The binder covered a surface made mostly of loops, near the C-terminal end of a CHAP domain-containing protein from Pseudomonadota. Nothing here was measured: the structures and the effects on binding were all computed.

Target sequence: MADPINETAARIIAACESNWDAWKSDCSGFLKAVASDLGVLLQGNANAIGNYLENAADWQNLGTDKATAQMRANSGMLVVGSLNASGHGHVVVIVATDAAHVQPVGYWGRFGSVGRKNTTINYSWNNADLAQVKFYARTIF

Starting binder, a three-helix minibinder of 79 residues: GSSDEEDEEDVKFLEDLVDDNAKDMSDEELEDFIRFLQELLEEAAGDDSPGKRYFKRKVRALIRRLRRRLARQRRRRRQ

Here is the predicted structure of the unmutated complex.
């Protein structure tokens, strides 16, 4: 039996929705705007954010553990998926879902018009890159 | 709206995503991928700029490609 989405997880989804129209074409910008609404400061581009999250004391490093990333998002934590790359990296916000999915569900901005909301992250990276995505979780208030 | 350059980059991204992933997808995953691409077409439906006409044409081609793959994959299972 699927659990209902808790109130804190719903606040994260609402922050994603309220920032979508303004930031859907900017992956790091979208994440920073969502985080800022939730009282969390992130700075720089996607690669800089990934480097910061890897060692930040307030963030739990989940490695590549997709199931744990989804569970943390369902429990009301702010969860970020991140993969650094030559040039521009990419970051996504993992969000709670009451549906069963193989891949975590997220929101992300992206250059152009192919950013997505409430979509499994296999549409954000190819399979080889998807296997290397790292997840980070923190509490919000 | 997006520029012609942005629409070309979107197409390249989607083509790379299909090229890298489709051969390993189950029937259900292919159907989901087709639905994803159809959603992109719906979002672009009201935009007739040259860049979006190109984008829509290319996305429709990707959908046809995935449908052919799905059909071939289903035939192999029956044999």
């Amino acid at each position: 039996m699927a659990d209902p989405i808790n109130e804190t997880a719903a606040r994260i989804i609402a922050a994603c929705e309220s920032n979508w129209d303004a930031w859907k074409s900017d992956c790091s910008g979208f994440l920073k705007a969502v985080a800022s609404d939730l009282g969390v400061l992130l700075q720089g581009n996607a690669n800089a954010i990934g480097n910061y999250l890897e060692n930040a004391a307030d963030w739990q490093n989940l490695g590549t553990d997709k199931a744990t990333a989804q569970m943390r998002a369902n429990s009301g934590m702010l969860v970020v998926g991140s993969l650094n790359a030559s040039g521009h990296g990419h970051v996504v916000v993992i969000v709670a879902t009451d549906a069963a999915h193989v891949q975590p569900v997220g929101y992300w901005g992206r250059f152009g018009s192919v950013g997505r909301k409430n979509t499994t992250i296999n549409y954000s990276w190819n399979n080889a890159d998807l296997a290397q995505v790292k997840f980070y979780a923190r509490t919000i208030f | 709206g997006s520029s012609d350059e942005e629409d070309e980059e979107d197409v390249k991204f989607l083509e790379d995503l299909v090229d890298d992933n489709a051969k390993d997808m189950s029937d259900e995953e292919l159907e989901d991928f087709i639905r994803f691409l159809q959603e992109l077409l719906e979002e672009a439906a009201g935009d007739d700029s040259p860049g979006k006409r190109y984008f829509k044409r290319k996305v429709r081609a990707l959908i046809r490609r995935l449908r052919r793959r799905l059909a071939r994959q289903r035939r192999r299972r029956r044999q």

Helix 1 of the binder lay along target residues R110 to V114 and Y123 to N127, while helix 2 met target R116 and Y123. Each variant was compared with the parent sequence, the best design up to that point.

## Variant 1: F13H, N21D, K23P, E39G

These four substitutions were predicted to weaken binding, and no reliable pose emerged. Binder F13 had rested against target R110, V114 and S124, N21 had hydrogen-bonded to target N127, and E39 had formed a salt bridge with target R116. K23 had no lasting contact, but proline and glycine both tend to destabilize helices, so the cause could lie in the fold or the interface.

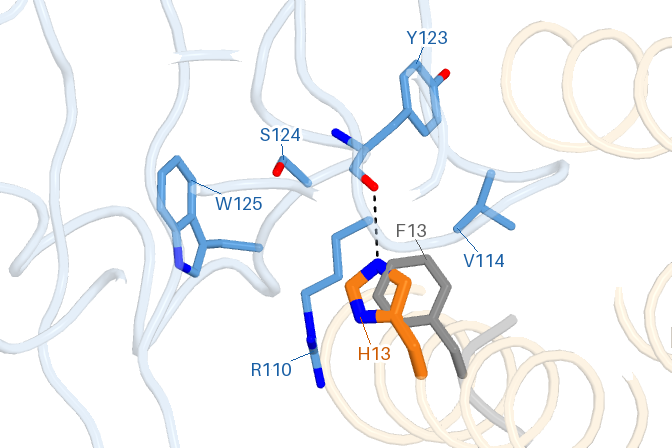
F13H near target R110, V114 and Y123 to W125, with the old side chain gray, the new one orange and target residues blue. Only one of the repeated predictions is pictured each time, with dashes for its possible hydrogen bonds; the text follows the consensus of the predictions, so the two can differ.

## Variant 2: D32V

With D32V in helix 2, the modelled interface deteriorated sharply. The aspartate had shared a backbone hydrogen bond with target Y123, whereas the variant could not be placed with confidence. Valine is nonpolar and branched close to the backbone, which may have suited this polar contact poorly.

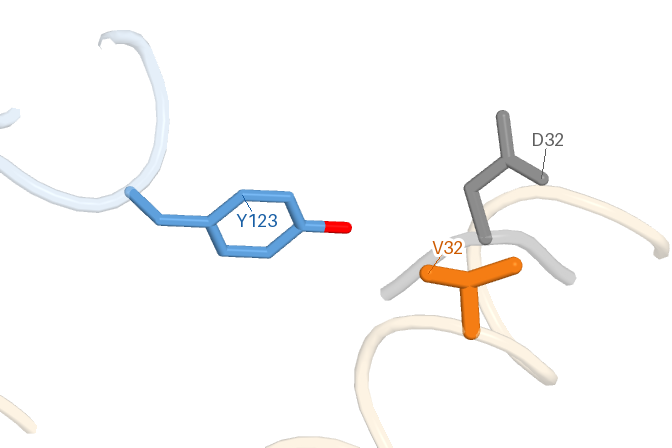
D32V beside target Y123.

## Variant 3: E6D, L17E

The helix 1 pair E6D and L17E was predicted to bind far worse, with no dependable pose. Binder E6 had lain against target F111 and G112, and L17 against target Y123 and N126. Putting a charge against the tyrosine ring was plausibly costly, though the shortening at position 6 may have contributed.

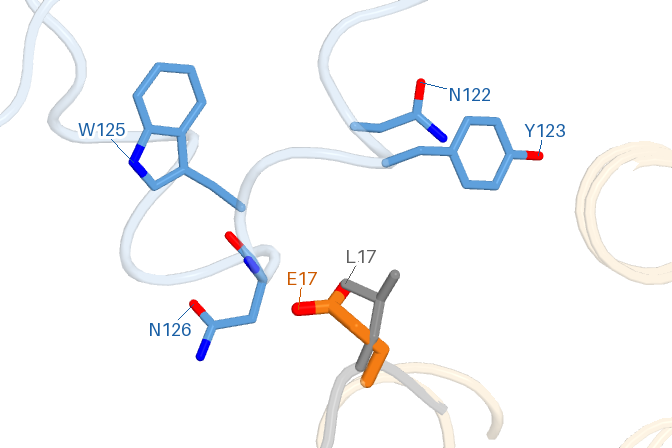
L17E laid onto the parent's pose, near target N122, Y123, W125 and N126.

## Variant 4: E9A

E9A left predicted binding essentially unchanged, and the parent sequence was kept. Alanine touched target F111 just as glutamate had, suggesting that this helix 1 contact did not need the carboxylate.

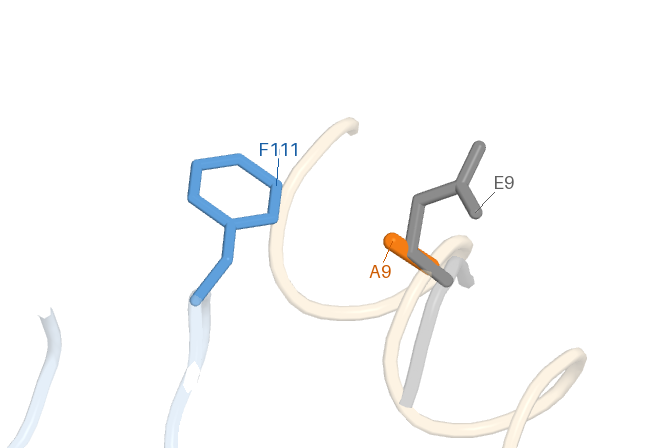
E9A beside target F111.

## Variant 5: D20S, V59T

Together, D20S and V59T were predicted to strengthen binding greatly, and both entered the parent sequence. In helix 1, serine stayed against target N126 but lacked the hydrogen bond that aspartate had made. Position 59, in helix 3, had no persistent target contact before or after. The contacts did not explain the gain, and neither substitution was tested alone.

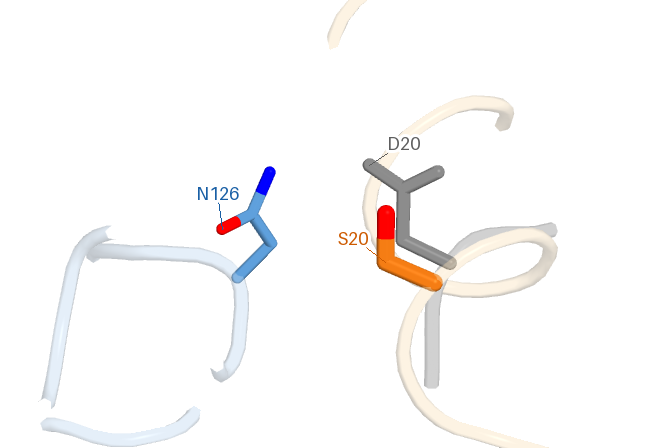
D20S beside target N126.

## Variant 6: E6R, F13L, F33M, F55Y

The modelled interface deteriorated with these four substitutions. Binder R6 kept target F111 but lost G112, and L13 kept target R110 and V114 but lost S124. In helix 2, M33 still touched target Y123, without the backbone hydrogen bond. Y55 in helix 3 only grazed the target, and binder L17 gained a contact with target W125. Losing two aromatic rings may have loosened the fit, but their effects could not be separated from the rest.

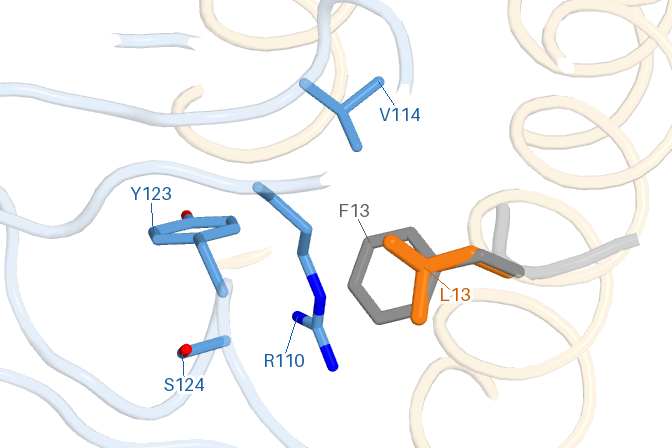
F13L with target R110, V114, Y123 and S124.

## Variant 7: E6M, L14N

Combining E6M and L14N in helix 1 was predicted to weaken binding severely, leaving no trustworthy pose. Binder E6 had contacted target F111 and G112, while L14 had only brushed target V114. Asparagine is polar and a poor helix former, so it might have disturbed the binder's own structure; the loss of the glutamate could also have mattered.

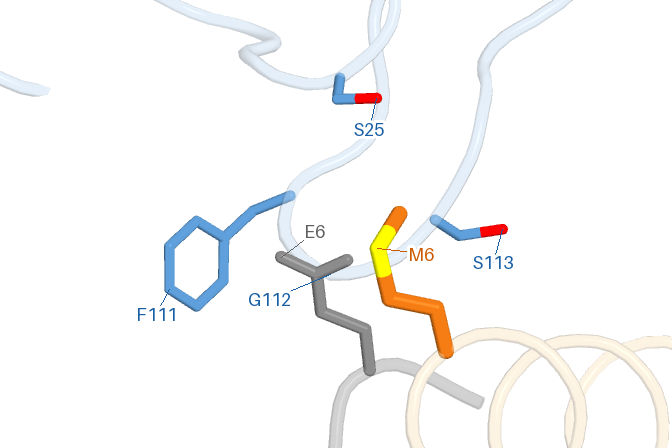
E6M near target S25, F111, G112 and S113.

## Variant 8: E6Y, E9Y, N21T, E43Y

This variant was predicted to bind much worse, and it adopted a different pose. Binder Y6 scarcely reached target G112, T21 lost the hydrogen bonds to target N127, and Y43 traded the helix 2 salt bridge with target R116 for contacts with S25 and S113. Binder Y9 left target F111 for R110 and hydrogen-bonded to W108 and the Y123 backbone. These new contacts apparently did not make up for the arrangement they replaced.

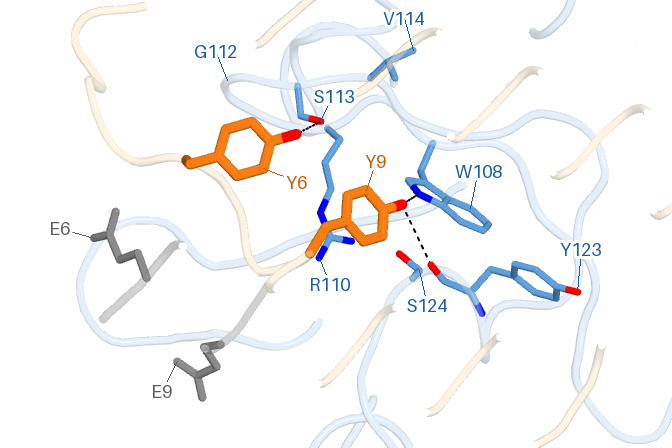
E9Y and E6Y, with the old binder laid onto the new pose, near target W108, R110, G112 to V114, Y123 and S124.

## Variant 9: D4A, D7N, E9A, R78N

The modelled interface improved with this set, and all four substitutions were carried forward. Only binder position 9 touched the target steadily, keeping its contact with F111, and E9A alone had been neutral in an earlier parent. Binder N21 even lost a hydrogen bond to target N127. Removing three acids from the crowded, negative start of helix 1 may have eased repulsion, but the contacts offered no explanation.

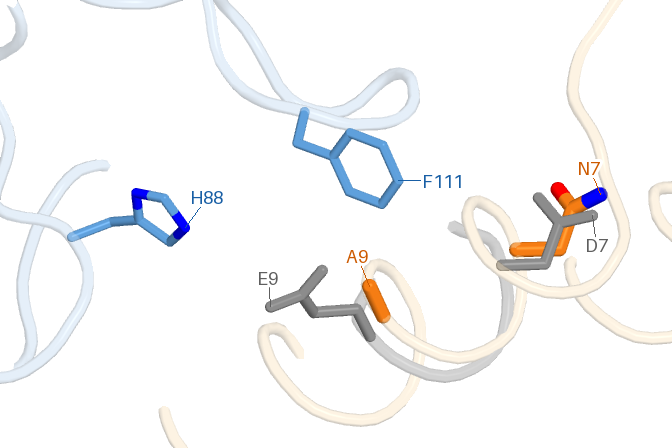
E9A and D7N with target H88 and F111.

## Variant 10: E39D

E39D was predicted to strengthen binding and became part of the parent sequence. The shorter helix 2 side chain gave up its salt bridge with target R116, and the pose shifted. Binder E6 and A9 moved from target F111 to S113, and E6 gained a hydrogen bond to target S25. Binder D10 left target G112 and, in this pose, paired with R116. The benefit probably came from this reseating of helix 1, since D39 itself made no steady contact.

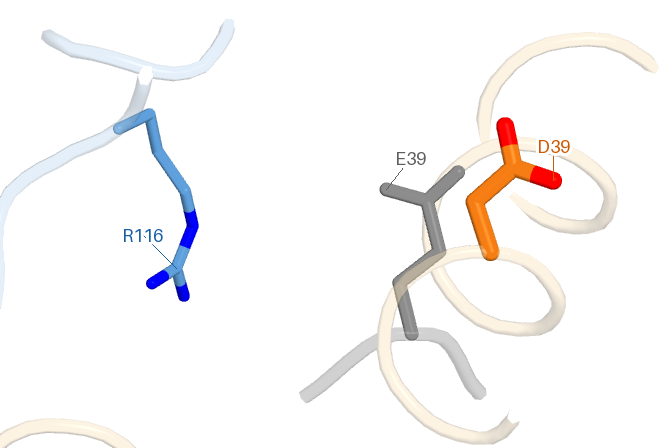
E39D near target R116.

## Variant 11: F36K

F36K was predicted to weaken binding drastically, and no convincing pose remained. The helix 2 phenylalanine had nestled against target R116, T119 and Y123. Lysine probably failed to replace that broad nonpolar face, while also bringing a positive charge close to the arginine.

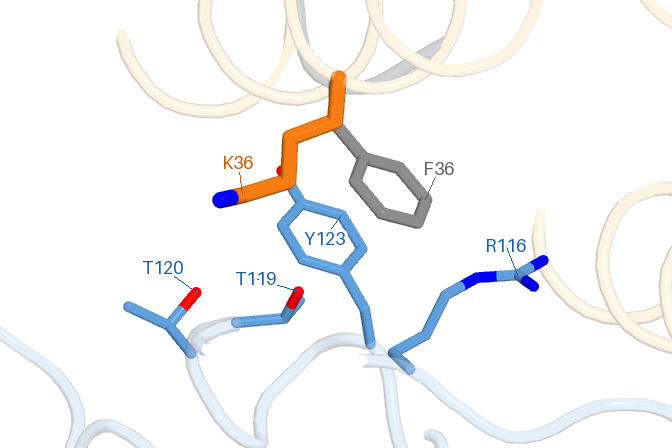
F36K laid onto the parent's pose, near target R116, T119, T120 and Y123.

## Variant 12: D10V

With D10V, the binder was predicted to bind far worse. This helix 1 aspartate had combined a salt bridge to target R116, a backbone hydrogen bond with S113 and contact with V114. Valine, unable to pair with arginine, touched only G112. The pose shifted, with binder E6 returning to target F111 and losing S25 and S113. Binder D16 gained a hydrogen bond to target N126, apparently too little to compensate.

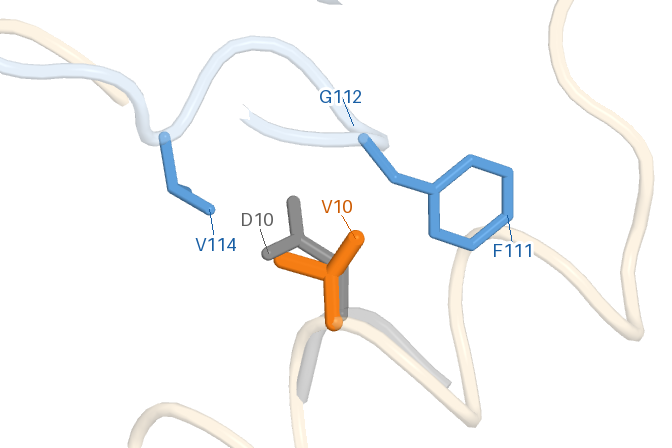
D10V, with the old binder laid onto the new pose, near target F111, G112 and V114.

## Variant 13: F13W

The substitution F13W made the modelled interface deteriorate markedly. Phenylalanine had fitted against target R110, Y123 and S124; tryptophan lost Y123 and added V114 and W125. Helix 1 slid back toward target F111 and G112, giving up the contacts of binder E6 and A9 with S113 and the hydrogen bond to S25. The larger ring seemed to find room only by displacing the binder.

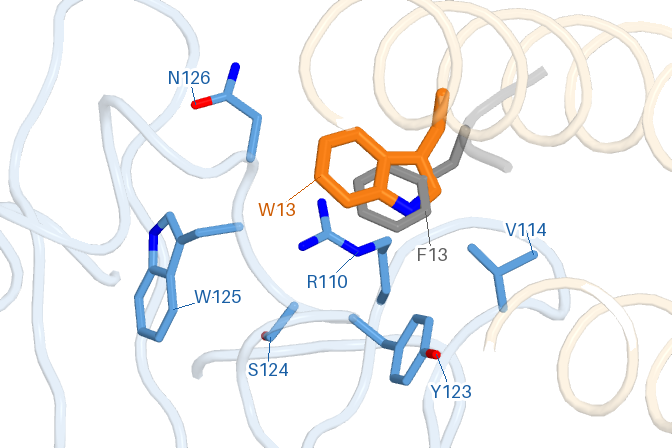
F13W with target R110, V114 and Y123 to N126.

## Variant 14: D10E

Lengthening the acid by D10E was predicted to weaken binding greatly. Glutamate kept the backbone hydrogen bond with target S113 but lost V114 and the salt bridge to R116. Binder E43 paired with R116 instead, and binder D32 lost its hydrogen bond to target Y123. Taken with D10V, this suggested that position 10 needed both the charge and the short reach of aspartate.

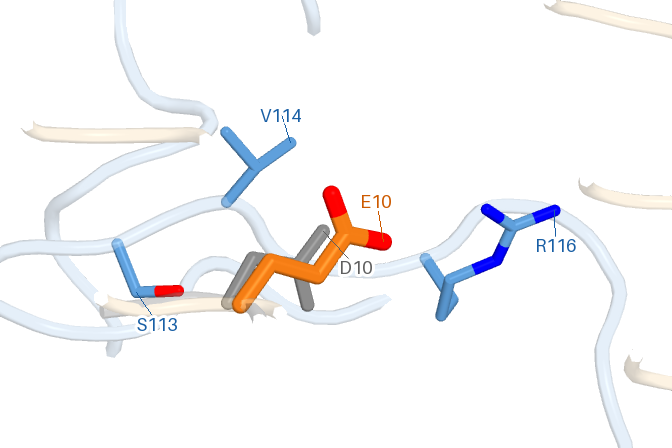
D10E with target S113, V114 and R116.

## Variant 15: L40W

The L40W variant was predicted to bind much worse and had no well-defined pose. The helix 2 leucine had leaned on target R116, which also met binder D10 and F36. A bulky indole probably overcrowded that cluster.

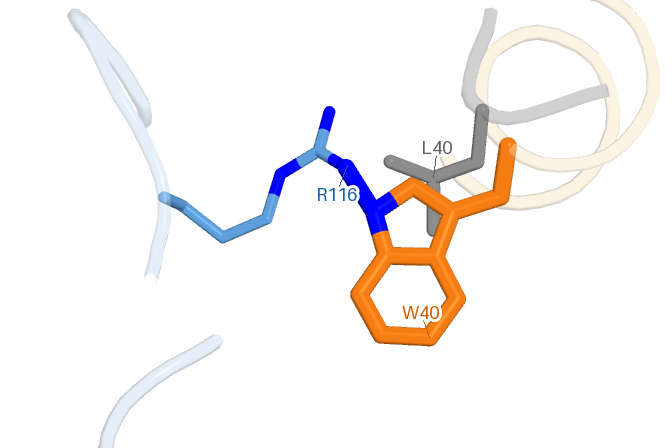
L40W beside target R116.

## Variant 16: L17K

Under L17K the modelled interface deteriorated steeply, and the binder's placement became uncertain. Leucine had covered target Y123 and N126. Since the variant containing L17E had also lost its pose, this helix 1 site appeared to favor a hydrophobic side chain over either charge.

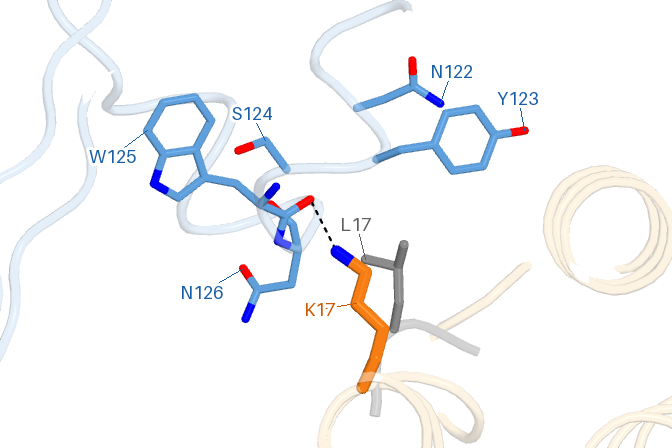
L17K laid onto the parent's pose, near target N122 to N126.

## The resulting design

The best design overall was variant 10, carrying D4A, D7N, E9A, D20S, E39D, V59T and R78N. It was predicted to bind far better than the starting binder, with a confidently modelled interface.

Final sequence: GSSAEENEADVKFLEDLVDSNAKDMSDEELEDFIRFLQDLLEEAAGDDSPGKRYFKRKTRALIRRLRRRLARQRRRRNQ

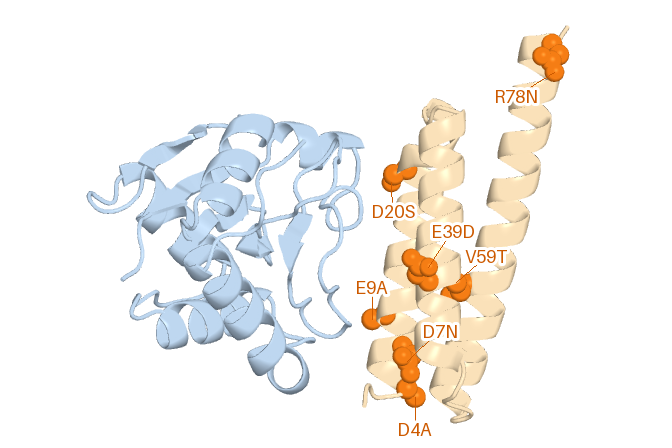
The final complex, with the target pale blue, the binder pale orange and side chains that differ from the start as orange spheres.

The predictions favored a binder built around target Y123 and R116. Y123 was met by hydrophobic binder residues F13, L17, F33 and F36, with a hydrogen bond from D32. R116 was best served by a short acid at binder position 10, with F36 and a modestly sized L40 alongside; its salt bridge to position 39 was dispensable. At the edges, binder E6 and A9 lay against target S113, with E6 also bonding to S25, while the polar S20 and N21 met target N126 and N127.

The models argued against lysine at binder positions 17 and 36, tryptophan at 13 and 40, valine at 10 and 32, and even one extra methylene in the acid at 10. They favored side chains that preserved the seating of helix 1 over larger ones that reached more of the target.